# Fitting a helical minibinder to a DUF6440 protein

An exposed β-sheet poses an awkward chemical problem. Its hydrophobic side chains offer surface to bury, but they lie among charged groups and backbone atoms that are costly to separate from water. The site here, on a DUF6440 domain-containing protein from Peptoniphilus, has this mixed character, with glutamates beside greasy strands and a loop containing proline and glycine.

The binder is a helical protein of 91 residues. All structures are computed, and each change in binding reflects how a structure prediction model judges that variant's interface, with nothing measured.

Target sequence: MFKDKDDKRFIKIFKERAFTESMEILLDTETGVNYLYVGAGYGMGITPLLGPDGKVVVSSQREIENYKERM

Starting binder: SIREAVETVKKKLEALEKGEATIKDLETLVETLEYMYRANPNDRLASIALGQSKAQLERARREGKVDASRLRIVLRMFLRKQLKKLKAAAS

Structure prediction before any mutation:
Amino acid sequence: MFKDKDDKRFIKIFKERAFTESMEILLDTETGVNYLYVGAGYGMGITPLLGPDGKVVVSSQREIENYKERM
Amino acid sequence: SIREAVETVKKKLEALEKGEATIKDLETLVETLEYMYRANPNDRLASIALGQSKAQLERARREGKVDASRLRIVLRMFLRKQLKKLKAAAS
């Protein structure tokens, strides 16, 4: 089975950029865990994305499939 | 109001950028962002800003100091979008 058009484990589901700063959300399609990337000059880093309750955001399998279909 | 909440977030961001923000400032920031998130729960930036400020508050309580290097960036992007929305609503 070849690859689907883009066989990436991590896909970008959100991005916001201003000047030299950027934020992206990466979805791990194997676990559903969302990661927050924050970039600014030197200080780039990635951490698990925390939701409004302060807990790690984990997408359901259905949500993962929906994101993949939009790509 | 959302305008007053935006002004509060701006003041707290200024304190963070000056290195003068306290744990109490972070507590006020979280309360304000929670209000803004509840007013528009579909706003992804509001969700991110709230989650990141809660994490920073917890870390600051544990460590006794405020390190806002990531939170400043998140808040700047959030505020930029909020100000744009307020200007659009006024036109």
């Amino acid at each position: 089975m070849f690859k689907d058009k883009d066989d990436k484990r991590f896909i970008k589901i959100f991005k916001e950029r201003a000047f030299t700063e950027s934020m992206e959300i990466l979805l791990d399609t194997e676990t559903g865990v969302n990661y927050l990337y924050v970039g600014a000059g030197y200080g780039m880093g990635i951490t698990p994305l925390l939701g409004p309750d302060g807990k790690v955001v984990v997408s359901s399998q259905r949500e993962i499939e929906n994101y993949k279909e939009r790509m | 109001s959302i305008r007053e909440a935006v002004e509060t977030v701006k003041k707290k961001l200024e304190a963070l950028e000056k290195g003068e923000a306290t744990i109490k400032d972070l507590e006020t920031l979280v309360e304000t962002l929670e209000y803004m998130y509840r007013a528009n729960p579909n706003d992804r930036l509001a969700s991110i800003a709230l989650g990141q400020s809660k994490a920073q508050l917890e870390r600051a309580r544990r460590e006794g100091k405020v390190d806002a290097s990531r939170l400043r960036i998140v808040l700047r992007m959030f505020l930029r979008k909020q100000l744009k929305k307020l200007k659009a609503a006024a036109s």

## Round 1: Leu50Tyr

Binder Leu50, in helix 3, rests against the target's loop residue Pro52. With tyrosine in its place, predicted binding is weaker than for the starting design. The ring meets the same proline and finds no other partner, so its extra bulk and hydroxyl probably bring no return. Leucine stays.

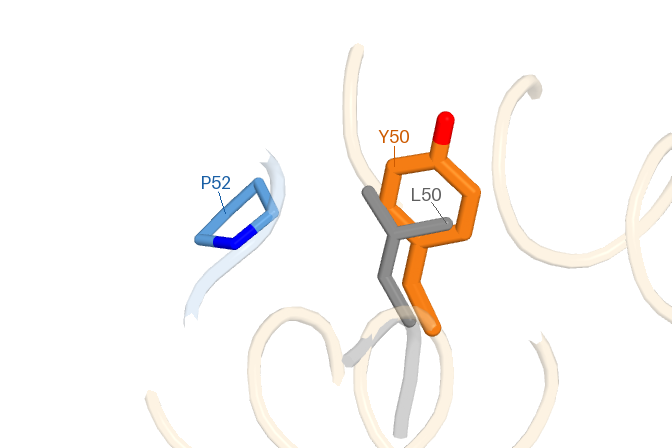
Leu50Tyr beside target Pro52, with the old side chain in gray, the new one in orange and the target in blue. In every panel, a dashed line is a polar contact in that particular model; the text follows the consensus of the predictions, so the two can differ.

## Round 2: Met77Phe

In helix 4, binder Met77 lies across target Glu16, Glu21, Ser22 and Met23. Substituting phenylalanine is predicted to be helpful, and this becomes the best design so far.

The ring keeps those neighbors and adds target Arg17 and Ala18, suggesting that a broad, rigid face covers these strands better than a flexible chain. Binder Arg80 also gains a salt bridge to target Glu21, and binder Ile48 reaches target Leu49.

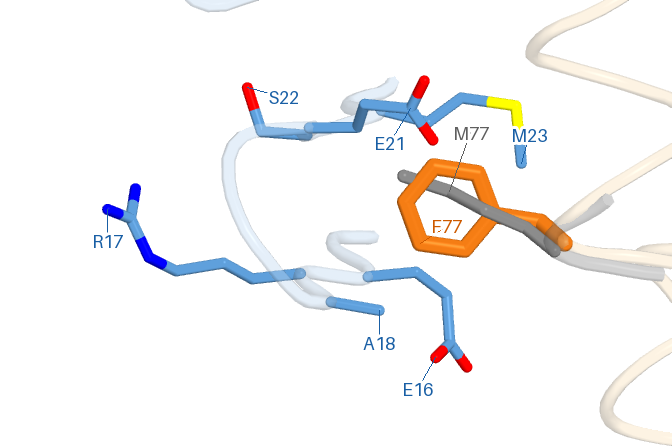
Met77Phe with target Glu16, Arg17, Ala18, Glu21, Ser22 and Met23.

## Round 3: Gly51Gln

The binder's Gly51, in helix 3, just brushes the target's Leu50 and Gly51. Glutamine here makes predicted binding much weaker and is discarded. It presses against both loop residues, while binder Ile48 loses target Phe14 and binder Arg70 loses its hydrogen bond to target Gly45. A side chain in this narrow space may wedge the surfaces apart.

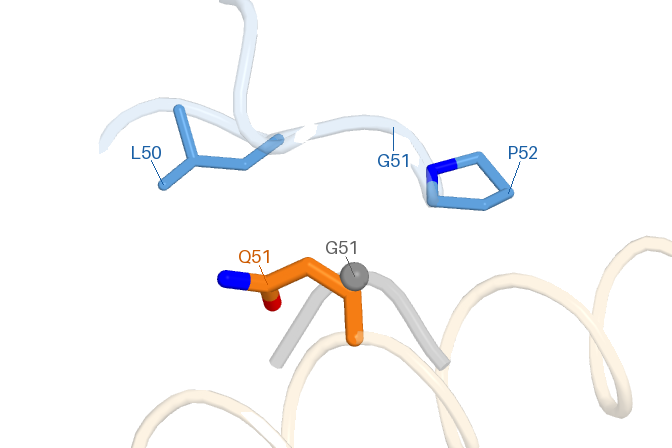
Gly51Gln next to target Leu50, Gly51 and Pro52.

## Round 4: Ala55Gly

One helical turn along, binder Ala55 grazes target Leu50. Predicted binding is stronger with its methyl group removed, so glycine is carried forward.

Glycine itself hardly meets the target, but binder Gln52 now hydrogen-bonds to the backbone of target Leu50, and binder Lys54 settles against target Pro52 and Gly54. Binder Arg70 loses its hydrogen bonds to target Gly45 and Thr47. Glycine usually costs helix stability, but here it seems to allow a closer fit to the loop.

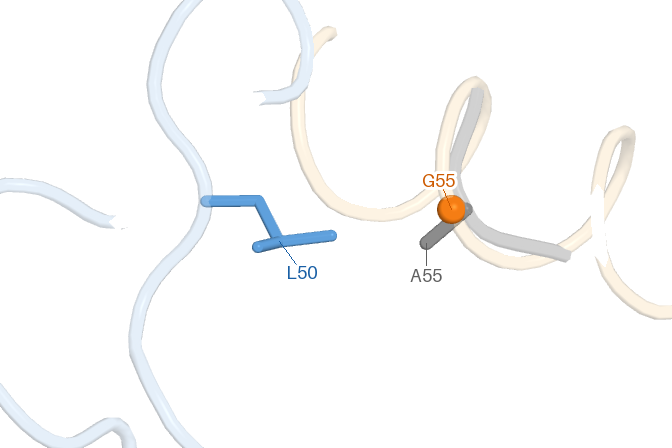
Ala55Gly facing target Leu50.

## Round 5: Ile73Met

Binder Ile73, in helix 4, touches target Glu21 and Val38. A change to methionine is predicted to be harmful, and isoleucine remains. Methionine has the same partners, but binder Val74 loses target Met23, even as binder Leu45 and Arg70 gain contacts. These mixed changes do not clearly explain the result.

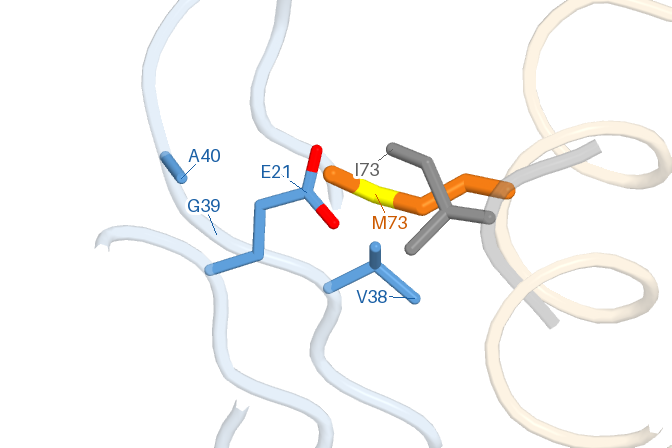
Ile73Met with target Glu21, Val38, Gly39 and Ala40.

## Round 6: Arg76Lys

Binder Arg76, in helix 4, lies along target Glu21 and forms a salt bridge with it. Lysine leaves predicted binding about the same. The salt bridge survives, suggesting that either positive group can serve this glutamate. The best design so far keeps arginine.

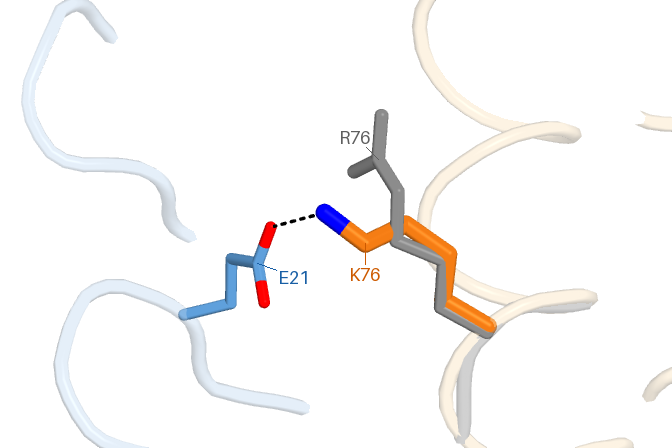
Arg76Lys opposite target Glu21.

## Round 7: Phe77Lys

The binder's Phe77 covers target Glu16 to Ala18 and Glu21 to Met23. When lysine replaces it, predicted binding is weaker, so the ring stays.

Lysine hydrogen-bonds to the backbone of target Glu21 but gives up Glu16, Arg17 and Ala18, and binder Arg80 loses its salt bridge. Despite the nearby glutamates, this position appears to benefit more from coverage than from positive charge.

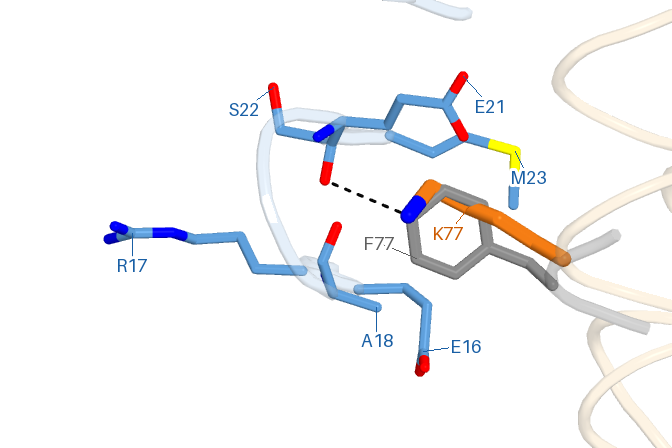
Phe77Lys against target Glu16 to Ala18 and Glu21 to Met23.

## Round 8: Ile48Phe

From helix 3, binder Ile48 reaches a hydrophobic patch of target Phe14, Met23, Ile25, Leu36 and Leu49. Phenylalanine is predicted to be harmless but no improvement, and is not adopted. It touches the same patch apart from Leu36, so this surface may accept more than one nonpolar shape.

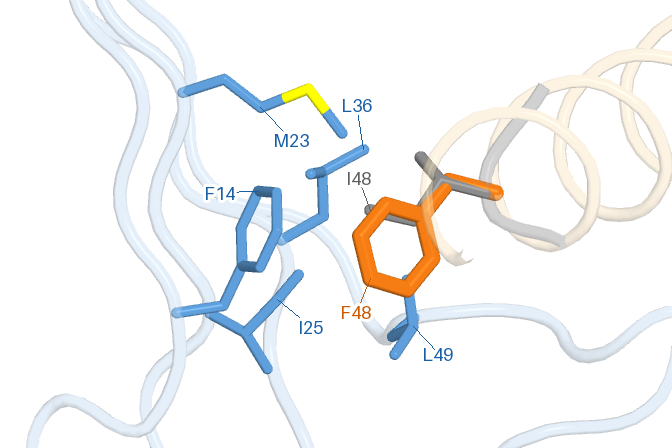
Ile48Phe among target Phe14, Met23, Ile25, Leu36 and Leu49.

## Round 9: Gly55Ile

Binder Gly55 makes only faint contact with target Leu50. With isoleucine, predicted binding is much weaker, and glycine is retained.

Isoleucine leans on that leucine, but binder Gln52 loses its hydrogen bond to the loop, and binder Lys54 no longer nestles against target Pro52 and Gly54. New hydrogen bonds from binder Arg44 and Arg70 do not compensate. The branched side chain probably holds the helix away from the loop.

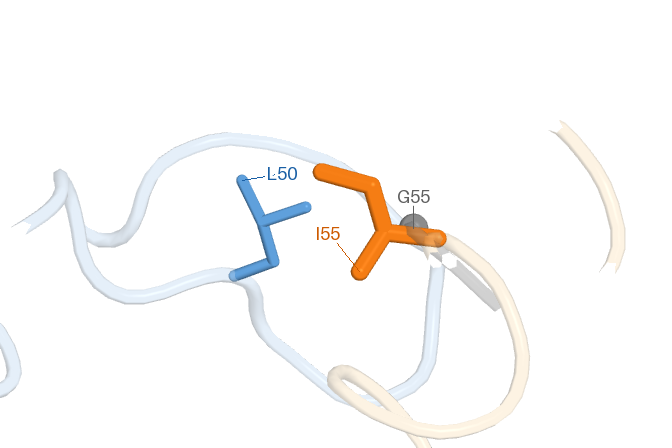
Gly55Ile beside target Leu50.

## Round 10: Arg80Phe

Binder Arg80, in helix 4, touches target Ala18 and Phe19 and pairs with the charge of Glu21. Replacing it with phenylalanine is predicted to be harmful. The ring finds no lasting contact with the target, which suggests that arginine's reach and charge matter here. Arginine is kept.

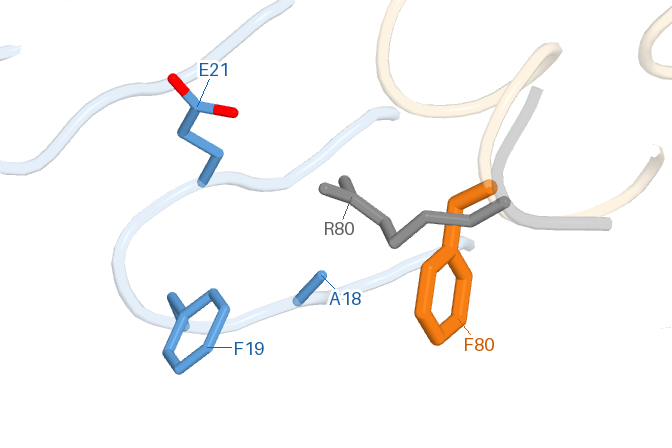
Arg80Phe near target Ala18, Phe19 and Glu21.

## Round 11: Arg70Ile

In the best design so far, Arg70 of helix 4 only skims target Val38, Gly45, Ile46 and Thr47. Isoleucine gives stronger predicted binding and is carried forward.

It sits snugly against target Val38, Gly45 and Thr47. Elsewhere, binder Gln52 gains contact with target Leu50, while binder Ile48 loses target Phe14. A compact hydrophobic group likely suits this uncharged strand surface better than a long, charged one that no longer hydrogen-bonds to it.

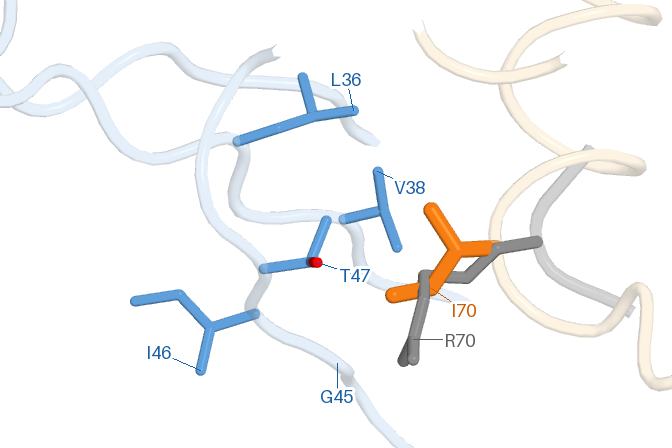
Arg70Ile with target Leu36, Val38, Gly45, Ile46 and Thr47.

## Round 12: Gly51Thr

Binder Gly51 lies lightly against target Leu50, Gly51 and Pro52. Threonine is predicted to be very harmful, so glycine stays.

The new side chain meets target Gly51 and Pro52, and the whole binder shifts. Some contacts form, but binder Tyr37 loses target Pro52, and binder Ile48 loses target Leu36 and Leu49. As with glutamine, the likely cause is a lack of room.

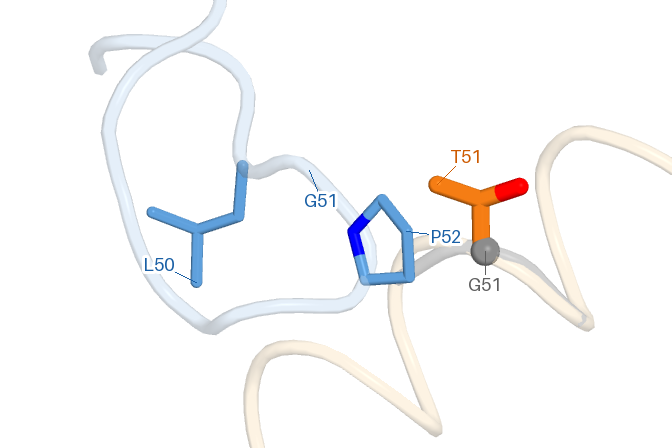
Gly51Thr by target Leu50, Gly51 and Pro52, with the previous binder overlaid on the new pose.

## Round 13: Arg72Met

Binder Arg72, in helix 4, has a glancing contact with target Tyr42. Predicted binding is essentially unchanged with methionine, which is not taken up. It has no consistent partner on the target, so this position probably contributes little to the interface.

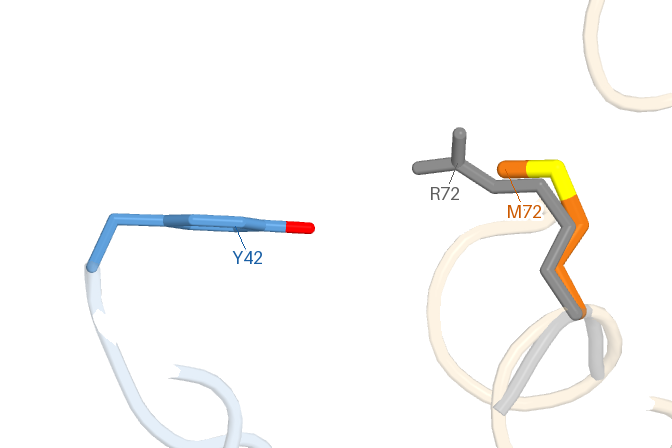
Arg72Met near target Tyr42.

## Round 14: Gly55Met

Methionine now replaces binder Gly55, which still scarcely reaches target Leu50. Predicted binding is weaker, and the substitution is dropped. Methionine contacts that leucine, while binder Gln52 no longer lies against it. Bulk again seems to interfere, although a flexible chain may be easier to accommodate than branched isoleucine.

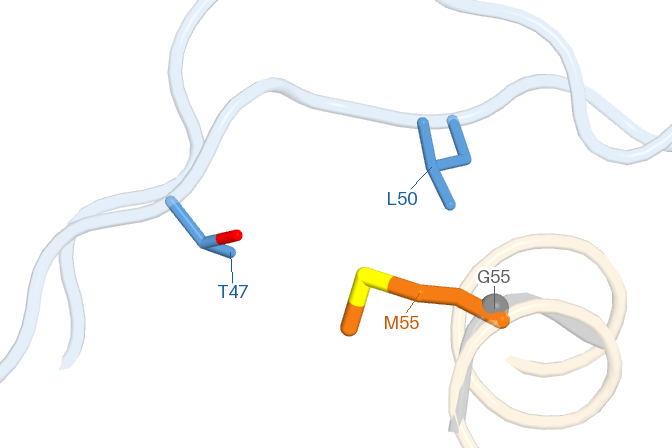
Gly55Met with target Thr47 and Leu50.

## Round 15: Leu45Ile

Binder Leu45, in helix 3, sits loosely by target Phe14 and Met23. Its isomer isoleucine is predicted to be neutral, leaving leucine in place. Isoleucine touches target Glu16 and Met23, and binder Ile48 also gains Met23. The contacts do not explain why these additions bring no benefit.

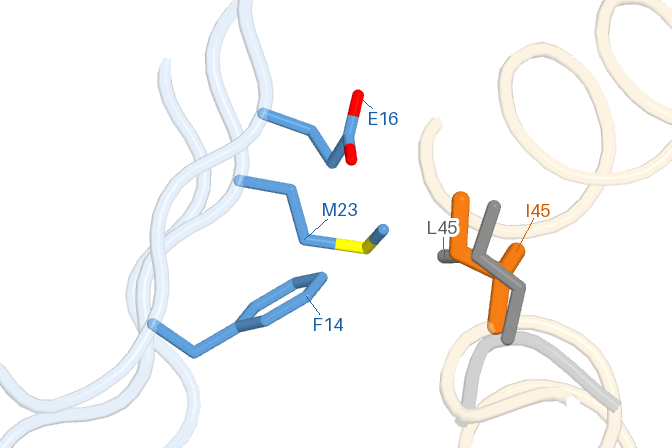
Leu45Ile beside target Phe14, Glu16 and Met23.

## Round 16: Arg76His

Binder Arg76 holds its salt bridge to target Glu21. Switching to histidine makes little difference to predicted binding, and arginine remains. Histidine rests against the glutamate and hydrogen-bonds to it. Together with the lysine result, this suggests that several polar partners can do the job.

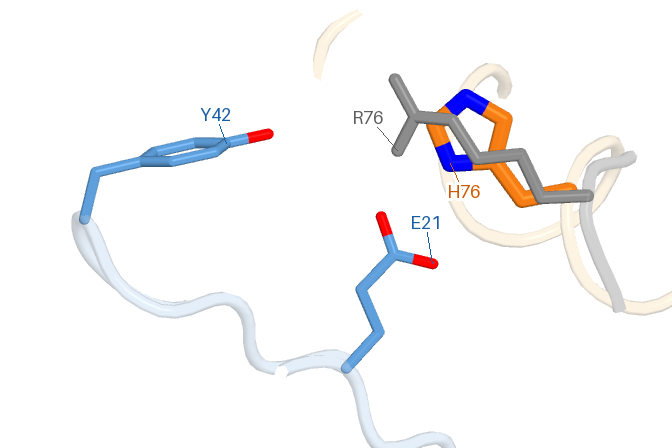
Arg76His with target Glu21 and Tyr42.

## What this target wants from a binder

The best design overall combines Met77Phe, Ala55Gly and Arg70Ile. Its predicted binding is much stronger than that of the starting design, and its interface is modelled with confidence.

Final binder: SIREAVETVKKKLEALEKGEATIKDLETLVETLEYMYRANPNDRLASIALGQSKGQLERARREGKVDASILRIVLRFFLRKQLKKLKAAAS

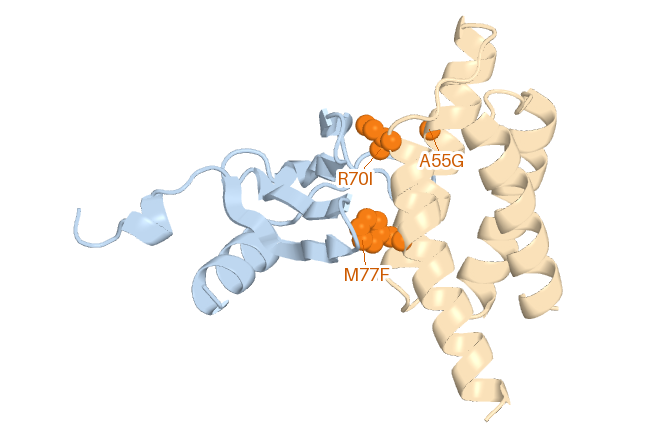
The final complex, with the target in pale blue, the binder in pale orange and the substituted side chains as orange spheres.

Over the target's strands, the predictions favor well-fitted hydrophobic side chains: an aromatic ring at binder position 77, and isoleucines at 70 and 73 around target Val38. Binder position 48 covers the hydrophobic patch about equally well with isoleucine or phenylalanine. Near target Glu21, they favor arginine at binder position 80 and accept arginine, lysine or histidine at 76.

Against the target's loop, the predictions favor leaving space. Glycines at binder positions 51 and 55 appear to let binder Gln52 and Lys54 hydrogen-bond to the loop backbone, while binder Tyr37 and Leu50 meet target Pro52. The changes to avoid in the binder are added bulk at 51 or 55 above all, followed by tyrosine at 50, methionine at 73, lysine at 77 and phenylalanine at 80.